Client: Which surface of the target does this nanobody cover?

Consultant: The target is a RelE/ParE family toxin from a type II toxin-antitoxin system of Lactobacillus gasseri. The nanobody covers a helix, a neighbouring strand and a loop. Every structure and outcome here is computed, and none comes from an assay.

Client: The target sequence is: MSYLKKNCKKIIDRLDEFSAASNLSEIPSDPPPRCHPLTGNLNNKFAVDVSGNYRMIFEGYDKNDKLSIKKSEIVTIQIVAIDDYH

The starting binder, numbered sequentially rather than by an antibody scheme, is: QVQLVESGGGLVQAGGSLRLACIASGRTFSELTMAWFRQAPGKEREFVAAISGTGGSPYYGESVKGRFTISRDNAKNTVYLQMNRLKPEDTAVYFCAANKRSNAIIKFPDLWDFWGQGTQVTVSS

Structure prediction before any mutation:
């Protein structure tokens, strides 16, 4: 069974938190959920923790549907991966 | 509860066009993110397109970008998929899906709240 099927509730909780927020800056950078930007091959993406070993990786979009790395501009997210920290 | 009913599938020659529709009932349609997924025999469901509830902006899978257009009509509680320049590889059952989160685009079928029963699209060579 994939991680998504086993851990759907935690992922849903993070999505609900974002849905209730006006923009990404309202999602705490402190654990939990530890919303933070990524670097390297995942440049221009963000992550939040969904469990001790897994994270949700996403891109943010502003009100004009342009990709953004500025949390206060981000009003829509696109989930690109749920992955293991290993 | 949301109920989703697809229509507009059928048989079409390669290079042709079809327009799918999905009518939603049971919840405020304008707050839903709407999507199309497709499933060919023996394959997993594949993301085709989504349109956010917030702002109504479209998002596409790489294999359909430039050929398919998703749109919504909130007055009719309907989402559409205009499919142009169809290829045999587009043959699949097309499913309408809805997510109560108006501002999250999810390409994984596991995280969608509501599903239609599907409409068959067959593209002949």

Where do they meet?

Consultant: The binder's CDR3 pairs backbone to backbone with the target's strand at Ile77 and Ile79, and lies against the helix around Leu15. CDR2 reaches the target's loop at Asp65. Each mutant is compared with the template, the best design so far.

Client: I'm thinking about Ile106Ser in CDR3. Is it worth it?

Consultant: Probably, yes. A gain in binding is predicted. Isoleucine touches the target's Leu15, whereas serine lies against Ile79. The smaller residue may let the loop settle against the strand, though the contacts alone don't explain the gain. This becomes the template.

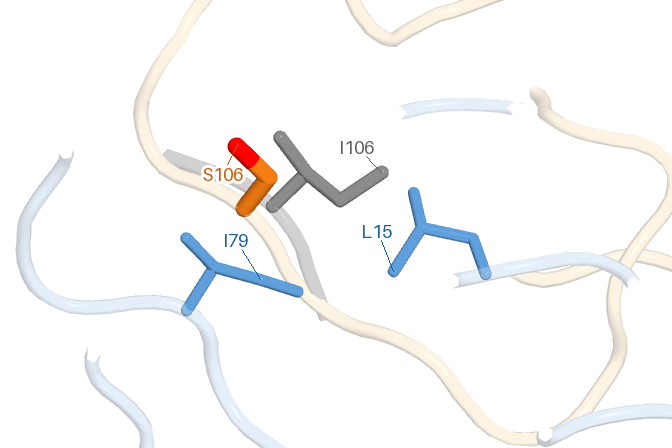
Ile106Ser, with the old side chain gray, the new one orange, and target residues Leu15 and Ile79 blue. Only one of the repeated predictions is pictured each time, with dashes for its possible hydrogen bonds; only those that persist from model to model count as bonds in the text.

Client: What would you expect Gly55Arg with Arg101Phe to do to binding?

Consultant: Probably strengthen it. In CDR2, glycine hardly reaches the target, but arginine forms a salt bridge with Asp65 and a hydrogen bond to Lys63's backbone. In CDR3, Phe101 gives up the salt bridge to the target's Asp16 and rests on Ile12, Leu15 and Asp16, while the binder's Lys100 takes over that bridge. Both substitutions carry forward, their shares unresolved.

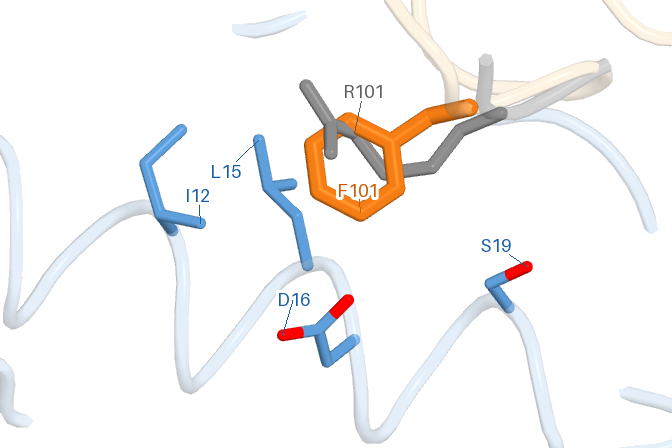
Arg101Phe beside target residues Ile12, Leu15, Asp16 and Ser19.

Client: Will the target be bound less tightly after Ala104Gly and Phe108Tyr?

Consultant: Yes, much less tightly, by prediction. Glycine nearly loses alanine's contact with the target's Ile77. Tyrosine keeps Leu4, Ile79 and Ala81 but loses Val80, and its hydroxyl may suit this nonpolar patch poorly. Either could be responsible, and neither is kept.

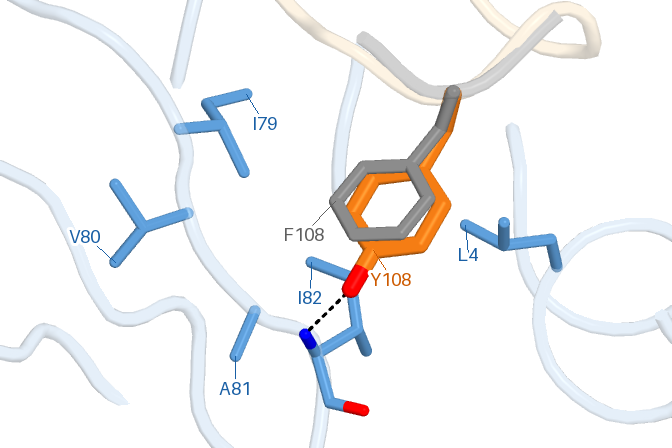
Phe108Tyr among target residues Leu4 and Ile79 to Ile82.

Client: Is a mutant with Ser57Thr, Phe101Arg, Ala104Ile and Asp110Gln a weaker or stronger partner?

Consultant: Stronger, the model suggests. Ile104 extends beyond the target's Ile77 to Leu15 and Phe18, plausibly filling nonpolar space between strand and helix. Arg101 reclaims the Asp16 salt bridge from the binder's Lys100. Thr57 keeps the hydrogen bond to Asp65 and adds packing, while Gln110 stays on Leu4 but loses a hydrogen bond to Lys5's backbone. All four enter the template, with no single one credited.

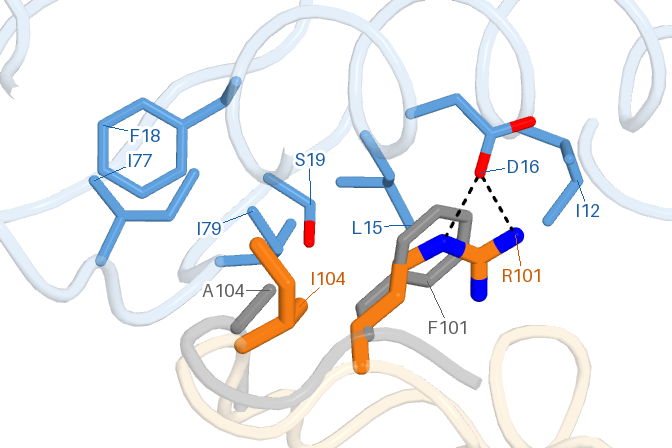
Phe101Arg and Ala104Ile near target residues Leu15, Asp16, Phe18 and Ile77.

Client: Characterise the effect of Ile105Val on binding.

Consultant: Unfavourable: predicted binding suffers. Both residues make backbone hydrogen bonds with the target's Ile77 and Ile79 and touch Gln78, so the contacts don't explain it. Valine, one carbon smaller, may simply bury less surface. Isoleucine stays.

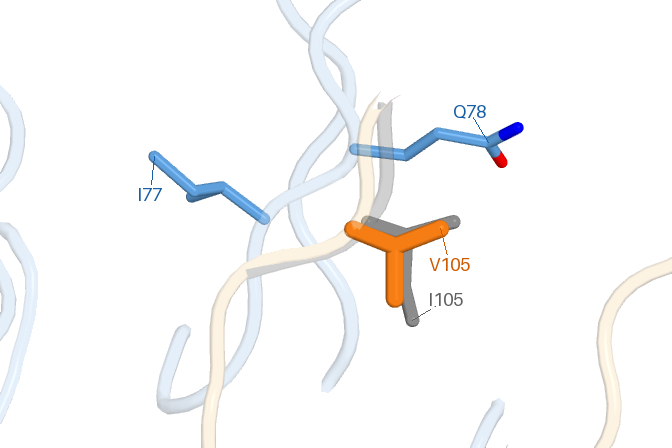
Ile105Val beside target residues Ile77 and Gln78.

Client: Is Asn103Phe worth making?

Consultant: Probably not; binding is predicted to fall sharply. Asparagine hydrogen-bonds to the backbone of the target's Val75. Phenylalanine keeps the backbone pairing with Ile77 and touches Phe18, Val75 and Thr76, but its ring cannot supply that bond. Extra packing seems a poor replacement, so asparagine remains.

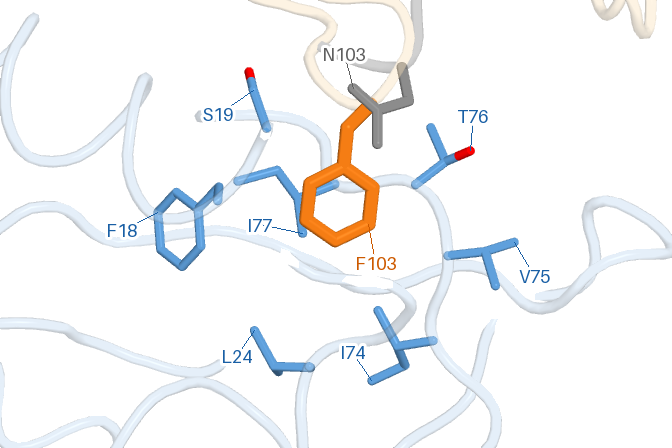
Asn103Phe near target residues Phe18, Val75, Thr76 and Ile77.

Client: What should Ser106His do to binding strength, if anything?

Consultant: Probably nothing. Histidine lies against the target's Ile79 just as serine does, with small contact shifts nearby, so this position appears to have room for a larger polar residue. The template keeps serine.

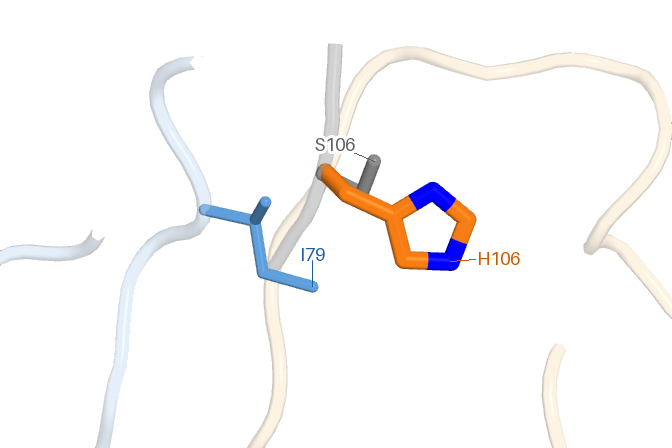
Ser106His beside target residue Ile79.

Client: Does Leu111Met loosen the hold on the target?

Consultant: No, it is expected to be about as tight. Methionine retains leucine's contacts with the target's Ile11, Leu15 and Ile79, and adds Ile82. Either hydrophobic chain seems adequate here, and leucine stays.

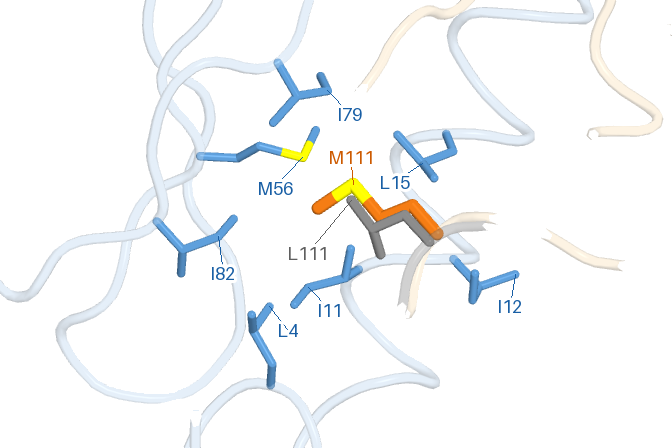
Leu111Met among target residues Ile11, Leu15, Ile79 and Ile82.

Client: Does Arg55His with Thr57Glu make a weaker or stronger partner?

Consultant: Weaker, by prediction. His55 still touches the target's Lys63 but loses both the hydrogen bond there and the Asp65 salt bridge. Glu57 replaces a hydrogen bond to Asp65 with a nearby negative charge, which probably repels it. Both are dropped.

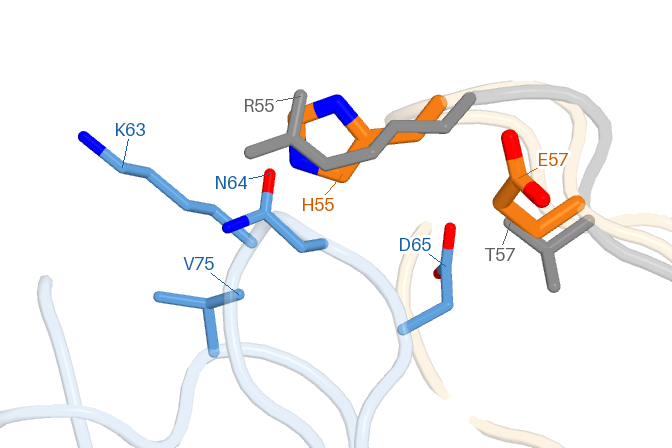
Arg55His and Thr57Glu beside target residues Lys63 and Asp65.

Client: How would you characterise Asn103His with Ile105Tyr?

Consultant: Very unfavourable: modelled binding suffers greatly. The backbone pairing survives, and Tyr105 adds contact with the target's Thr76. His103, however, trades Phe18 for Ser19 and loses the Val75 hydrogen bond. That loss echoes Asn103Phe, though the tyrosine may contribute. The template stands.

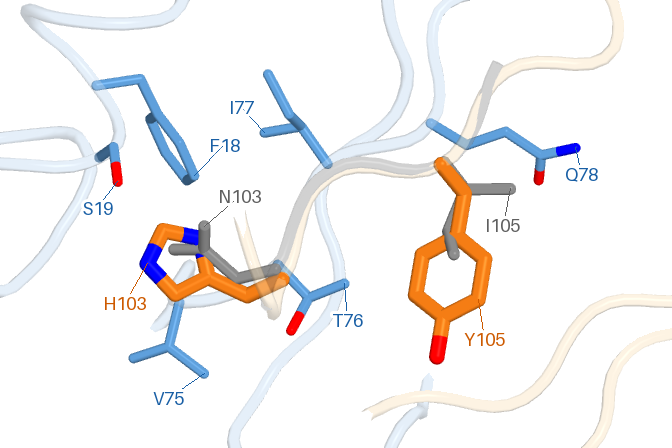
Asn103His and Ile105Tyr near target residues Phe18, Ser19 and Val75 to Gln78.

Client: I'm considering Arg55Phe, Arg101Ser, Ile104Phe and Phe108Tyr together. Worth it?

Consultant: Probably not; a large drop in binding is predicted. The salt bridges to the target's Asp65 and Asp16 both disappear, though Ser101 hydrogen-bonds to Ser19. Phe104 loses Phe18, Tyr108 swaps Val80 for Ile82, and the binder's Asn103 lets go of Val75. Blame can't be divided among so many changes, and none is kept.

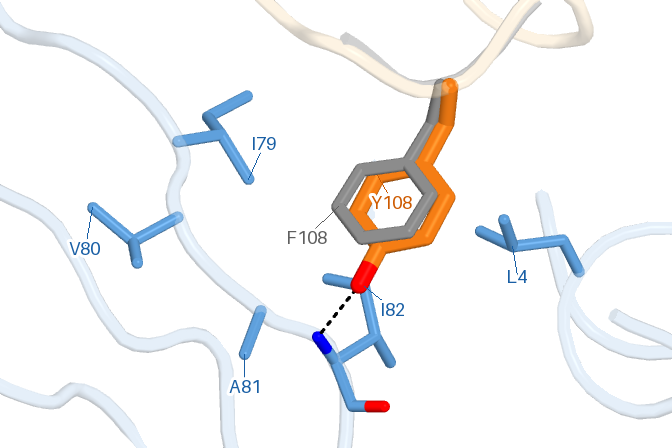
Phe108Tyr against target residues Leu4 and Ile79 to Ile82.

Client: What do you expect from Asn103Ser with Phe108His?

Consultant: Probably much weaker binding. Serine keeps only the backbone pairing with the target's Ile77, losing Phe18, Thr76 and the Val75 bond. Histidine loses Ala81 and puts a polar ring on Leu4 and Ile79. Each plausibly hurts, and the template is unchanged.

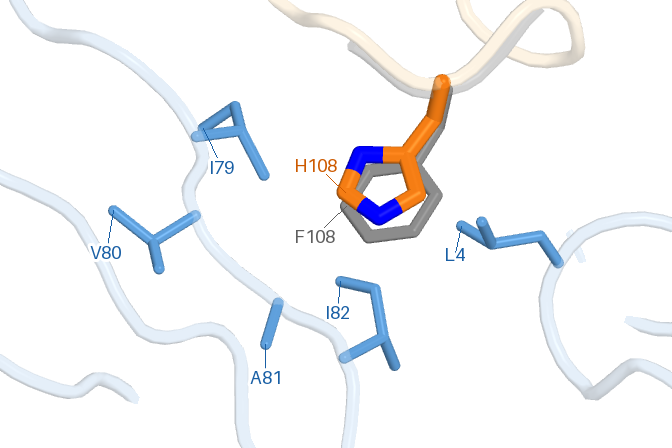
Phe108His among target residues Leu4 and Ile79 to Ile82.

Client: Will the target be held less tightly after Arg55His and Arg101Gly?

Consultant: Yes, far less tightly in the model. His55 again only touches the target's Lys63. Gly101 gives up Leu15 and Asp16 and merely grazes Ser19. Losing both salt bridges, along with arginine's packing on the helix, is the likely cost. Both arginines stay.

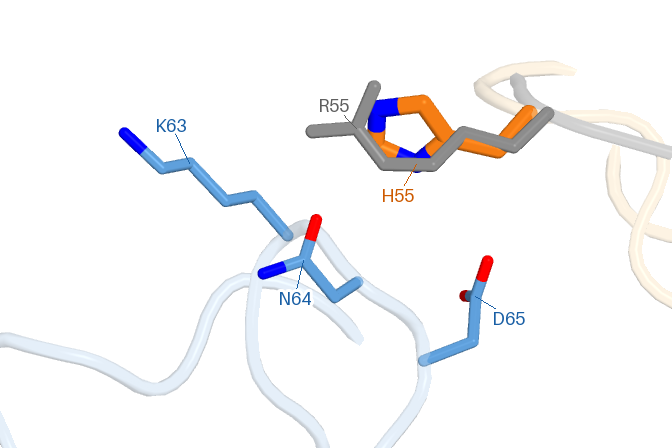
Arg55His beside target residues Lys63, Asn64 and Asp65.

Client: Is the mutant with Gly53Ser and Arg101Tyr weaker or stronger?

Consultant: Weaker, the prediction says. Position 53, in CDR2, makes no lasting target contact either way. Tyr101 still covers the target's Leu15 and Ser19, but a hydrogen bond to Asp16 replaces the salt bridge. The lost charge may matter, although serine could also affect CDR2's shape. Neither carries forward.

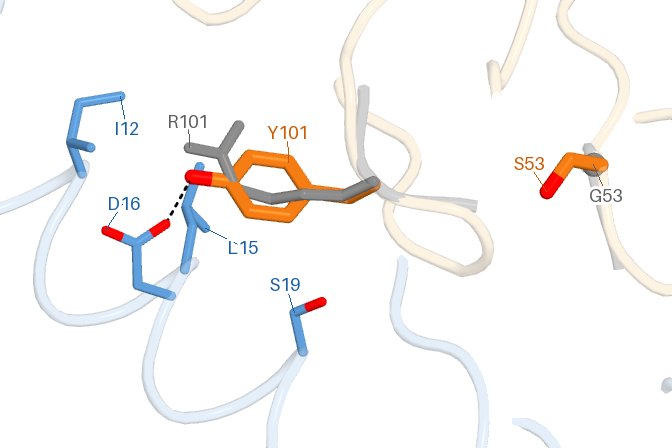
Arg101Tyr and Gly53Ser, with target residues Ile12, Leu15, Asp16 and Ser19.

Client: Characterise the effect of Ser106Asn with Lys107Pro.

Consultant: Favourable: predicted binding improves. Asn106 stays against the target's Ile79. Pro107 gives up lysine's hydrogen bond to the Val80 backbone and also settles on Ile79, as does the binder's Ile104. Proline may stiffen CDR3 in a suitable shape, but its effect isn't isolated. Both join the template.

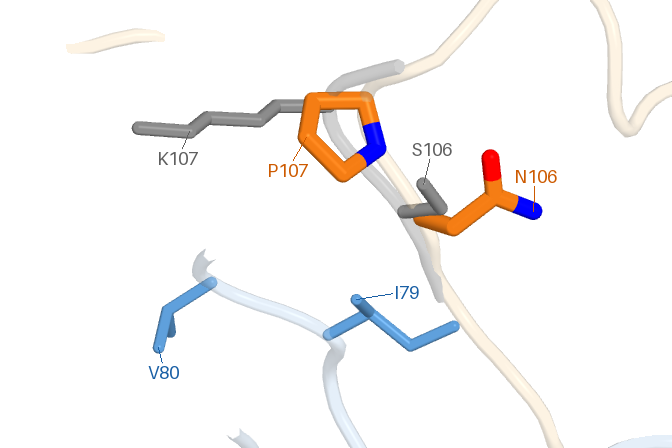
Lys107Pro and Ser106Asn beside target residues Ile79 and Val80.

Client: Are Ile104Ser and Phe108Met worth making?

Consultant: Probably not; binding is predicted to fall steeply. Serine keeps only the target's Ile77, abandoning Leu15, Phe18 and Ile79. Methionine loses the ring's contacts with Met1 and Ala81. Both nonpolar patches seem less well filled, and the template stays as it is.

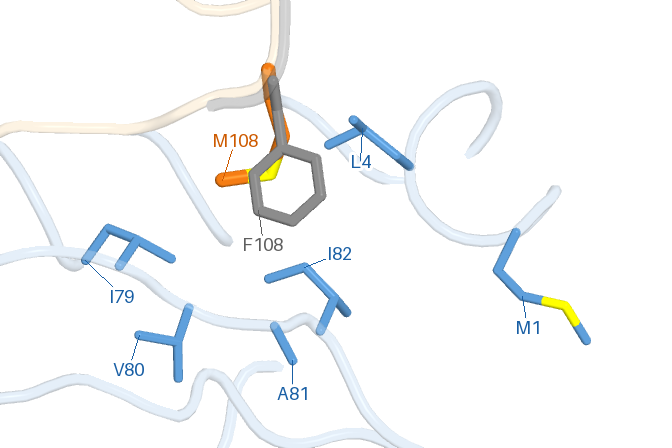
Phe108Met among target residues Met1, Leu4 and Ile79 to Ile82.

Client: What would Thr57His do to binding, if anything?

Consultant: Probably nothing. Histidine loses the hydrogen bond to the target's Asp65 but still rests against it. That bond appears dispensable, perhaps because the binder's Arg55 also engages Asp65. Threonine is retained.

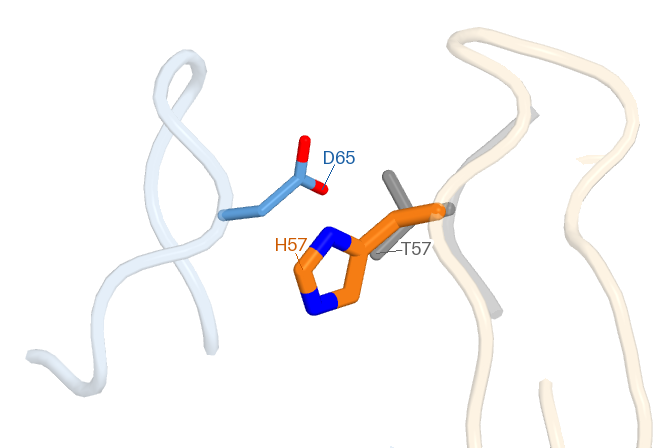
Thr57His beside target residue Asp65.

Client: Will binding be less tight after Arg101Lys and Ile104Phe?

Consultant: Yes, much less tight, as predicted. Lysine keeps the charge yet makes no stable target contact. Phe104 loses the target's Phe18 and Ile79, and the binder's Asn103 again loses its Val75 bond, suggesting that the ring fits poorly. Either substitution could account for the fall, and both are dropped.

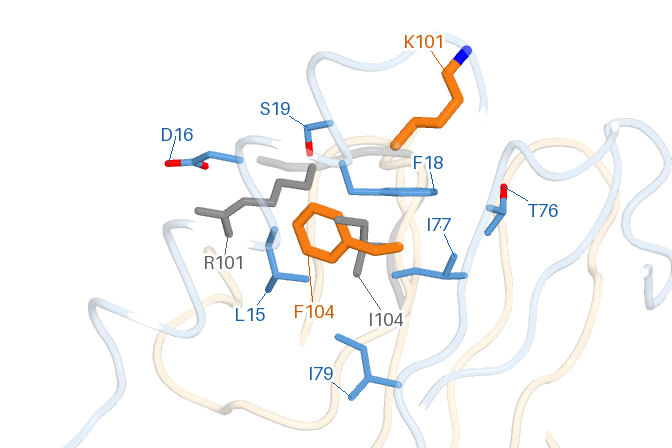
Ile104Phe and Arg101Lys near target residues Leu15, Asp16, Phe18 and Ile77.

Client: Which design is best overall?

Consultant: The template carrying Gly55Arg, Ser57Thr, Ala104Ile, Ile106Asn, Lys107Pro and Asp110Gln relative to the start. It is predicted to bind far better than the starting nanobody, with a confidently modelled interface.

Its sequence is: QVQLVESGGGLVQAGGSLRLACIASGRTFSELTMAWFRQAPGKEREFVAAISGTRGTPYYGESVKGRFTISRDNAKNTVYLQMNRLKPEDTAVYFCAANKRSNIINPFPQLWDFWGQGTQVTVSS

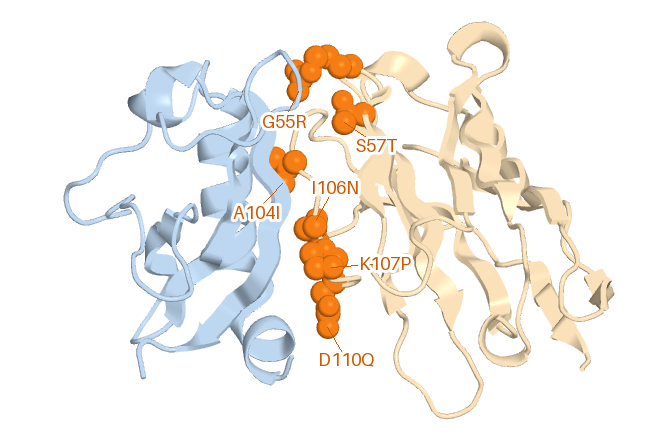
The final complex, with the target pale blue, the binder pale orange, and side chains that differ from the start as orange spheres.

Client: So what does this target want from a binder?

Consultant: The predictions favor a CDR3 paired along the target's strand, with the binder's Asn103 bonding to Val75's backbone and isoleucine rather than valine at 105. They favor nonpolar filling on either side: Ile104 against the target's Leu15 and Phe18, Phe108 over Leu4 and Ile79, and leucine or methionine at 111. Arginines at 55 and 101 suit the target's Asp65 and Asp16. Position 106 accepts several polar residues, alongside proline at 107 in the best design, and 57 takes threonine or histidine.

They argue against an acid near the target's Asp65, removing the binder's arginines, replacing Asn103 or Phe108, and putting a tiny or aromatic residue at 104. Much of that rests on combined substitutions, so it is firmest for Asn103 and Ile105, each of which was also changed alone.